The target is a DUF4283 domain-containing protein from Brassica: MLGEWTPETARSPHGLSAMPLWVDLMNVPGYLYSKKGLSFLSRTSGKFIKLHPNTEHCVRMDVSRVLVEVDLTKPLPNKISFKGRGGADVMVSISYP

The starting design is an 85-residue minibinder: PSAKEKIIAIIRKALEDPKKRKEIKEAVKEAEGMDPHQAIFNIGNTALDDEPNEEELIIRFLNLLGELSDKEAEEVLAEIKKLVQ

The site combines a helical part of the target, including Tyr31, Leu32, Lys36, Phe40 and Arg43, with a stretch of mostly strand from Ile80 to Gly87. Leu32, Phe40 and Phe82 offer a hydrophobic surface, while Lys36, Arg43 and Arg85 bring positive charge. The binder meets them mainly with its third and fourth helices.

All structures and binding outcomes here are computed rather than measured. Each trial alters the baseline, meaning the best design so far.

## Trial 1: Asn45 and Leu62

The first trial changes binder asparagine 45 and leucine 62 to glutamate. Asn45 touches target Phe40 and hydrogen bonds to Arg43, while Leu62 nestles among target Leu32, Phe40 and Phe82.

In predicted binding, the advantage goes to the baseline. The variant cannot be placed reliably on the target. Burying a charge at position 62 is a plausible cause, though either substitution could contribute.

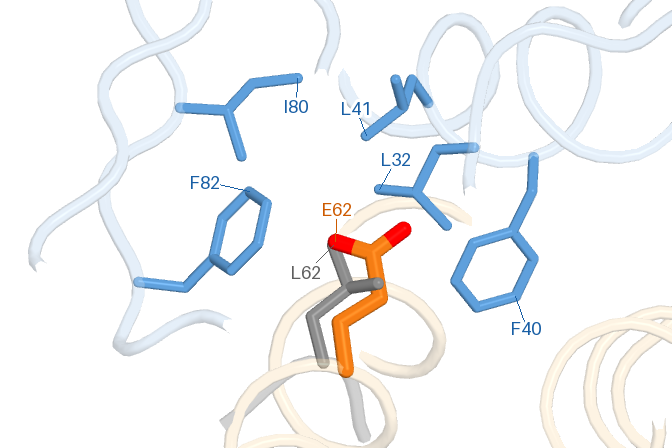
Leucine 62 to glutamate, overlaid on the baseline pose, with the old side chain gray, the new one orange, and target Leu32, Phe40, Leu41, Ile80 and Phe82 blue. Throughout, dashed lines are the polar contacts of just the one model drawn; the text follows the consensus of the predictions, so the two can differ.

## Trial 2: Asp49 and Asn63

Next come aspartate 49 to glutamate and asparagine 63 to proline. Asp49 grazes target Arg43; Asn63 rests on target Phe82 and hydrogen bonds to the Lys83 backbone.

Basically, the pair pushes predicted binding downward, and it is dropped. No dependable pose emerges. Proline is the likelier culprit, since it disrupts helices and cannot make asparagine's side-chain hydrogen bond.

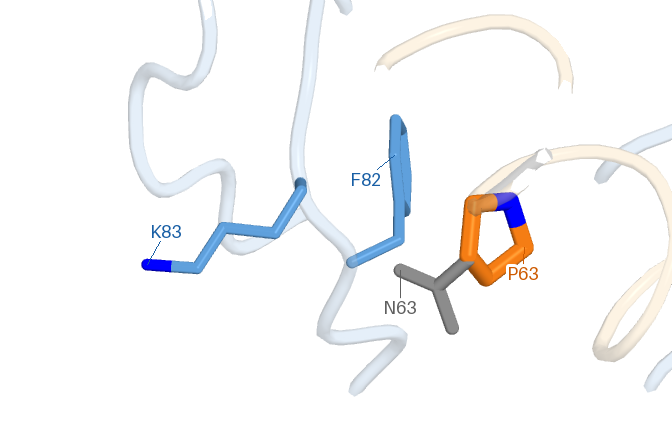
Asparagine 63 to proline, overlaid on the baseline pose beside target Phe82 and Lys83.

## Trial 3: Asp35

The substitution is aspartate 35 to tyrosine, in a binder loop. Asp35 forms a salt bridge with target Arg85.

After this change, the binder is predicted to bind more loosely, so Asp35 stays. The new contacts are uncertain, but a neutral ring cannot replace the charge pairing, which probably accounts for the loss.

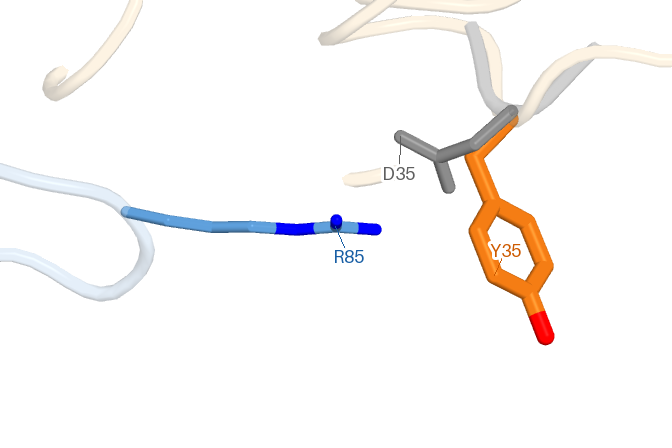
Aspartate 35 to tyrosine, overlaid on the baseline pose near target Arg85.

## Trial 4: Asn42

This trial changes asparagine 42, which lies against target Lys36, to methionine.

Under this substitution, modelled binding is essentially unaffected, and the baseline stands. Met42 also lies against Lys36, while binder Glu54 loses its packing with target Arg43. Either side chain seems able to cover the lysine's hydrocarbon stem.

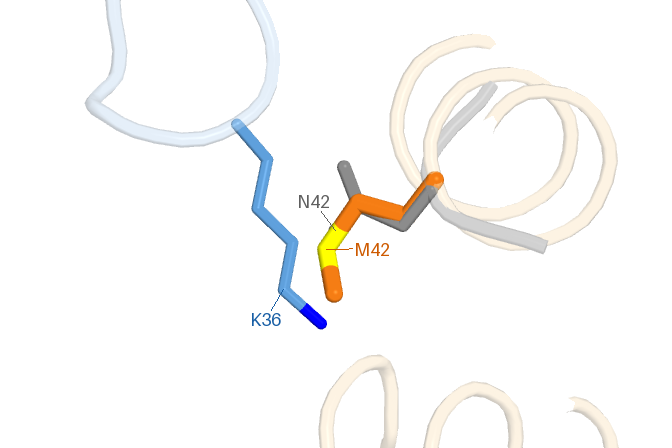
Asparagine 42 to methionine, with target Lys36.

## Trial 5: Ile58 and Ile59

Here isoleucine 58 to glutamate and isoleucine 59 to lysine are examined together. Ile58 contacts target Phe40, Arg43 and Thr44, whereas Ile59 only brushes target Ile80 and Ser81.

Computed binding is diminished, and both isoleucines stay. The variant has no trustworthy pose. Two charges probably fit poorly so near the hydrophobic patch, though their effects cannot be separated.

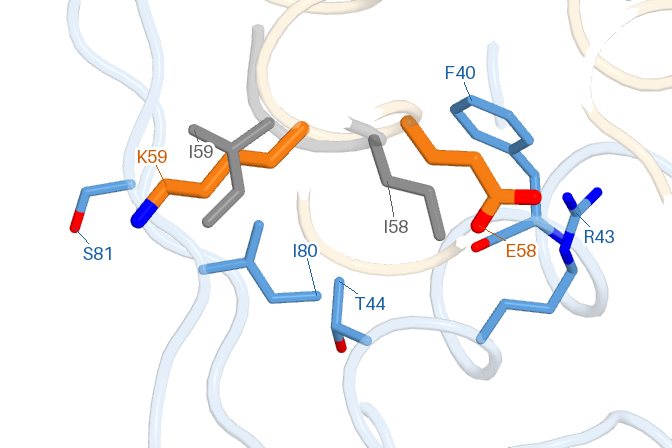
Isoleucine 58 to glutamate and isoleucine 59 to lysine, overlaid on the baseline pose with target Phe40, Arg43, Thr44, Ile80 and Ser81.

## Trial 6: Asn45

Now asparagine 45 changes to tryptophan. Asn45 sits against target Phe40 and hydrogen bonds to Arg43.

Binding is expected to decrease relative to the baseline, so the variant is set aside. Where the tryptophan would settle is unclear. Its bulky double ring may fit badly or give up the polar contact with Arg43.

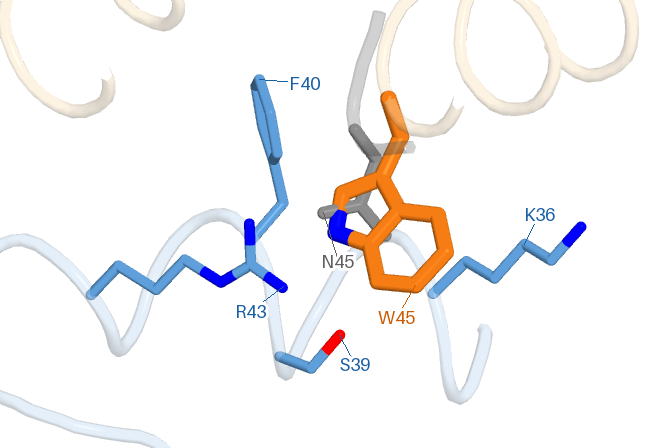
Asparagine 45 to tryptophan, with target Lys36, Ser39, Phe40 and Arg43.

## Trial 7: His37

The substitution is histidine 37 to tyrosine. His37, on the binder's third helix, leans on target Arg85.

Against the baseline, the variant has the advantage in predicted binding, and Tyr37 is carried forward. It leans on the same arginine, so the contacts alone do not explain the gain. A larger aromatic face may suit arginine's flat charged group better.

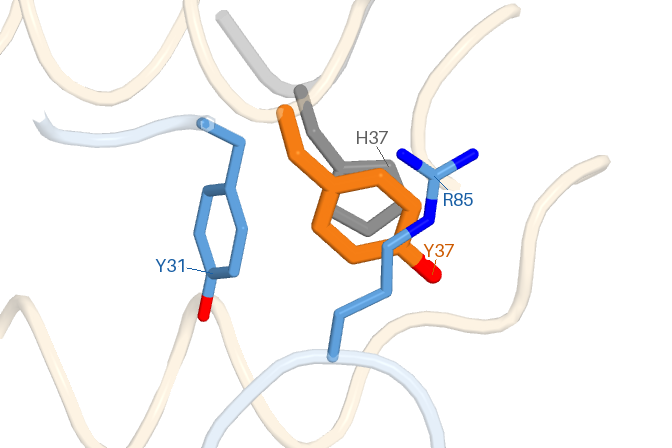
Histidine 37 to tyrosine, with target Tyr31 and Arg85.

## Trial 8: Asn45 and Glu55

This trial pairs asparagine 45 to tyrosine with glutamate 55 to isoleucine. In the current baseline, Asn45 touches target Phe40 and hydrogen bonds to Arg43 and the Lys36 backbone. Glu55 rests on target Thr44.

Together they push predicted binding sharply upward, and both join the baseline. Tyr45 lies against target Lys36 and Phe40 while keeping a hydrogen bond to Arg43, and Ile55 meets Phe40 and Arg43. Better burial of Phe40 may be the reason, though neither substitution can be credited alone.

The surroundings shift too. Binder Tyr37 reaches target Tyr31, and binder Asn42 and Thr46 hydrogen bond to target Ser34 and Lys36, respectively. Binder Leu48 loses its contacts with Phe40 and Arg43, and binder Glu54 its packing against Arg43.

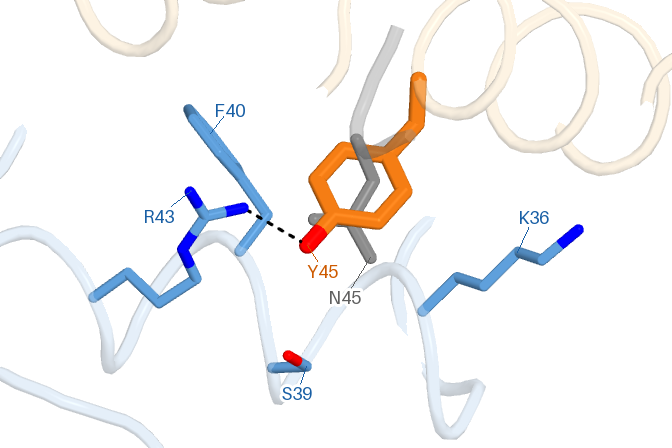
Asparagine 45 to tyrosine, with target Lys36, Ser39, Phe40 and Arg43.

## Trial 9: Asp35 again

Changing aspartate 35 to glutamate lengthens a side chain that pairs with target Arg85.

Afterward, the binder is predicted to bind about as before, and Asp35 is retained. Glu35 makes the same salt bridge. Taken with the tyrosine result, this suggests that charge matters more here than exact length.

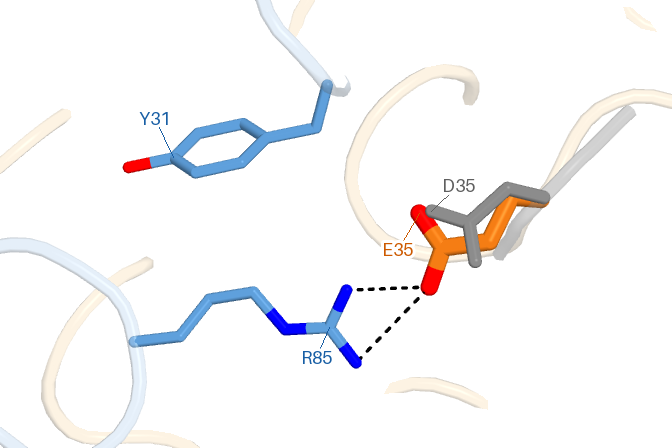
Aspartate 35 to glutamate, with target Tyr31 and Arg85.

## Trial 10: Asp35 and Asp49

Aspartate 35 to glutamate returns alongside aspartate 49 to lysine. In the baseline, these aspartates form salt bridges with target Arg85 and Arg43, respectively.

Under the pair, modelled binding is largely unaffected, and neither is kept. Glu35 preserves its bridge, while Lys49 hardly reaches Arg43. The bridge from position 49 appears dispensable, perhaps because a loop side chain can turn toward water.

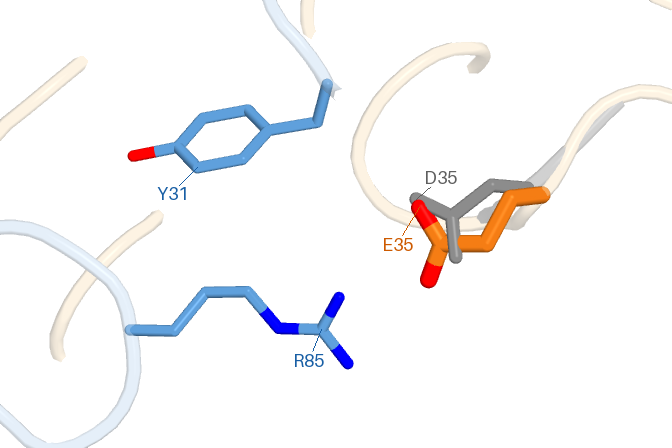
Aspartate 35 to glutamate in the paired variant, with target Tyr31 and Arg85.

## Trial 11: Phe41 and Gly66

Here the substitutions are phenylalanine 41 to leucine and glycine 66 to asparagine. Phe41 fits against target Leu32, Gly37 and Phe40, and Gly66 shares a backbone hydrogen bond with target Gly87.

Predicted binding is greatly diminished, so the baseline holds. With no reliable pose, the explanation is tentative: leucine may underfill the ring's space, a side chain at 66 may crowd the target strand, or both.

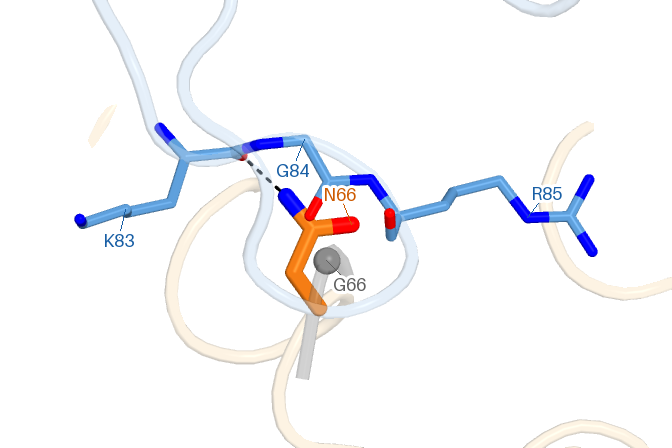
Glycine 66 to asparagine, with target Lys83, Gly84 and Arg85.

## Trial 12: Asn42 and Asn63

Next are asparagine 42 to tyrosine and asparagine 63 to leucine. Asn42 touches target Lys36 and hydrogen bonds to Ser34; Asn63 touches target Phe82 and hydrogen bonds to the Lys83 backbone.

Binding is expected to fall far below the baseline, and the variant is discarded. Its placement is unresolved. Leucine's side chain cannot bond to the target backbone, and position 42 tolerated methionine earlier, which points toward position 63. A bulky Tyr42 could still share the blame.

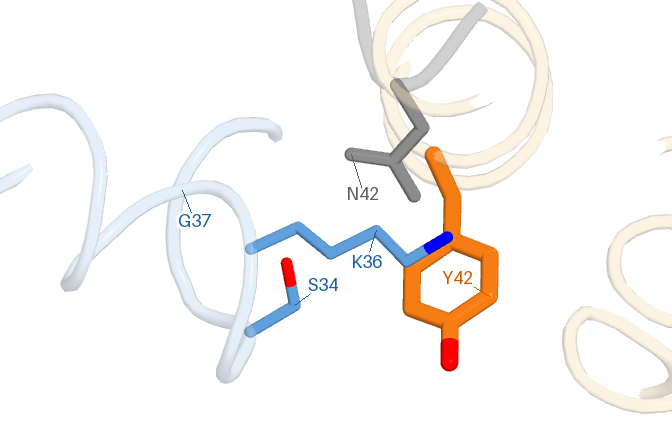
Asparagine 42 to tyrosine, with target Ser34, Lys36 and Gly37.

## Trial 13: Gln38 and Tyr45

This trial combines glutamine 38 to glutamate with tyrosine 45 to aspartate. Gln38 contacts target Tyr31 and hydrogen bonds to the Tyr33 backbone. Tyr45 covers target Lys36 and Phe40 and hydrogen bonds to Arg43.

In predicted binding, it is roughly a tie, and the baseline stays. Glu38 keeps the Tyr31 contact without the hydrogen bond, and Asp45 forms salt bridges with Lys36 and Arg43. Binder Asn42 loses its bond to target Ser34, and binder Asp49 its bridge to Arg43. The new charge pairs may offset these losses.

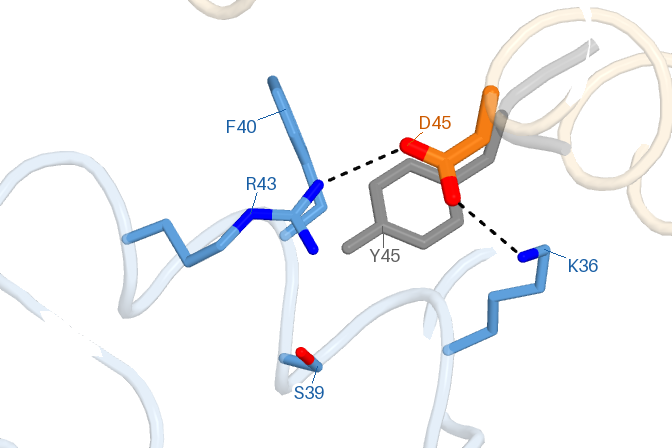
Tyrosine 45 to aspartate, with target Lys36, Ser39, Phe40 and Arg43.

## Trial 14: Asn63 and Leu65

The substitutions are asparagine 63 to glutamine and leucine 65 to isoleucine. Asn63 engages target Phe82 and the Lys83 backbone, while Leu65 rests against target Tyr31.

The pair drives computed binding steeply downward and is dropped. Gln63 only skims Lys83, without the hydrogen bond or the Phe82 contact, and Ile65 scarcely meets Tyr31. Both changes preserve chemistry, so shape and reach probably matter at one or both positions.

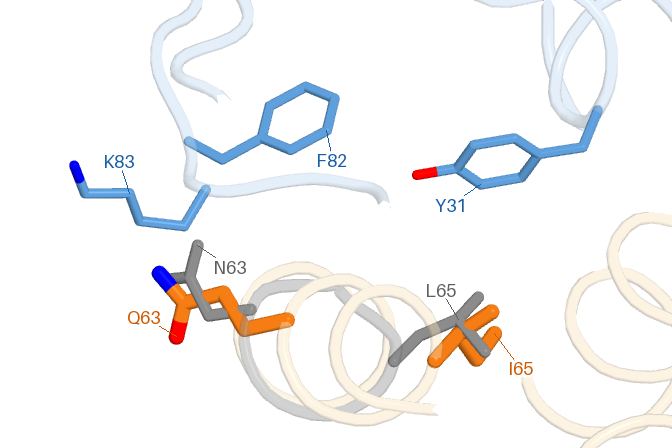
Asparagine 63 to glutamine and leucine 65 to isoleucine, with target Tyr31, Phe82 and Lys83.

## Trial 15: Glu54 and Ile59

Now glutamate 54 changes to alanine and isoleucine 59 to leucine. Glu54 has a salt bridge to target Arg43, and Ile59 currently touches target Phe40.

After these substitutions, the binder is predicted to bind more tightly, and both are kept. Leu59 spans target Phe40 and Phe82, while Ala54 only grazes Arg43. Binder Leu62 adds a contact with target Tyr31, and binder Asp49 trades its Arg43 salt bridge for a backbone hydrogen bond. Fuller hydrophobic packing may outweigh the lost bridges, though neither change is tested alone.

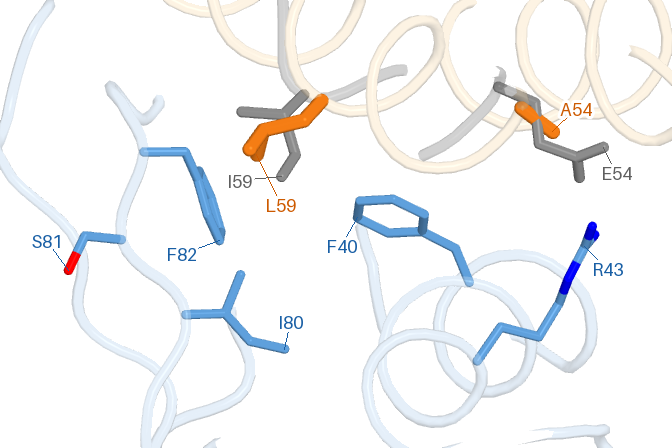
Isoleucine 59 to leucine and glutamate 54 to alanine, with target Phe40, Arg43, Ile80, Ser81 and Phe82.

## Trial 16: Asp70

This trial changes aspartate 70 to glutamate. Asp70, on the binder's fifth helix, forms a salt bridge with target Arg85.

Under this substitution, predicted binding is about the same, so Asp70 remains. Glu70 keeps the bridge, and binder Leu65 gains packing against target Tyr31. Either acid seems to serve.

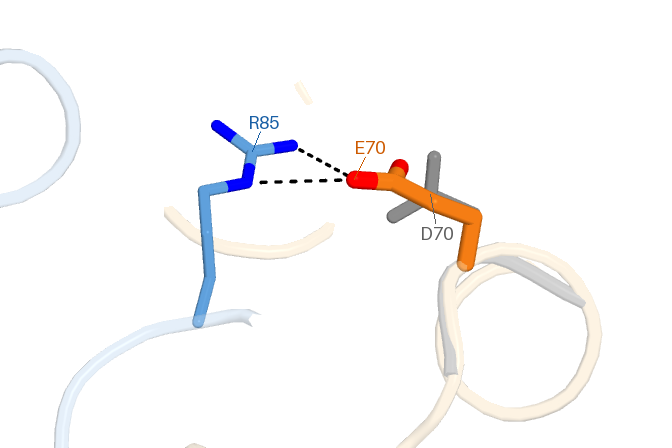
Aspartate 70 to glutamate, with target Arg85.

## What the target wants

The best design overall comes from trial 15, with far better predicted binding than the start. It carries Tyr37, Tyr45, Ala54, Ile55 and Leu59.

Its sequence is: PSAKEKIIAIIRKALEDPKKRKEIKEAVKEAEGMDPYQAIFNIGYTALDDEPNAIELILRFLNLLGELSDKEAEEVLAEIKKLVQ

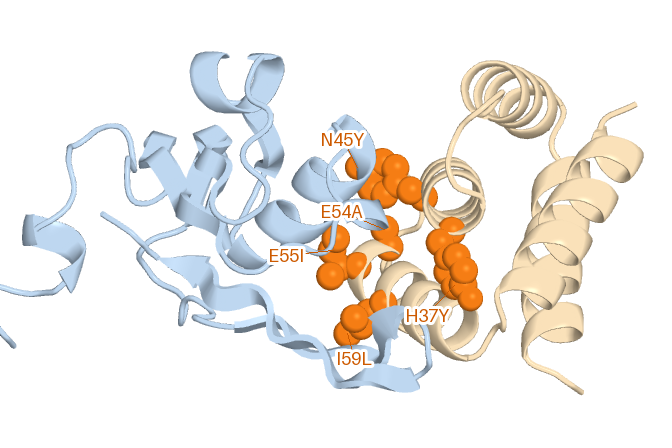
The whole final complex, with the target pale blue, the binder pale orange and the side chains that differ from the start as orange spheres.

The predictions favor a hydrophobic center, with binder Phe41, Ile55, Ile58, Leu59 and Leu62 covering the patch formed by target Leu32, Phe40 and Phe82. Beside it, they favor keeping binder Asn63 and Gly66, which hydrogen bond to the target's backbone. Variants that put charges at 58, 59 or 62, shrink Phe41, or replace Asn63, Leu65 or Gly66 all fare worse, although that evidence comes entirely from paired substitutions.

Around target Arg85, the predictions favor tyrosine at binder position 37 and acids of either length at 35 and 70; tyrosine at 35 is one to avoid. Binder position 45 appears to need a side chain that fits by target Lys36 and Phe40 while making a polar contact with Arg43. Tyrosine serves, aspartate holds level when paired with Glu38, and tryptophan is disfavored.

Salt bridges to target Arg43 from binder positions 49 and 54 look expendable. On that side of the site, the predictions favor close hydrophobic packing around target Phe40 over keeping every charge pair.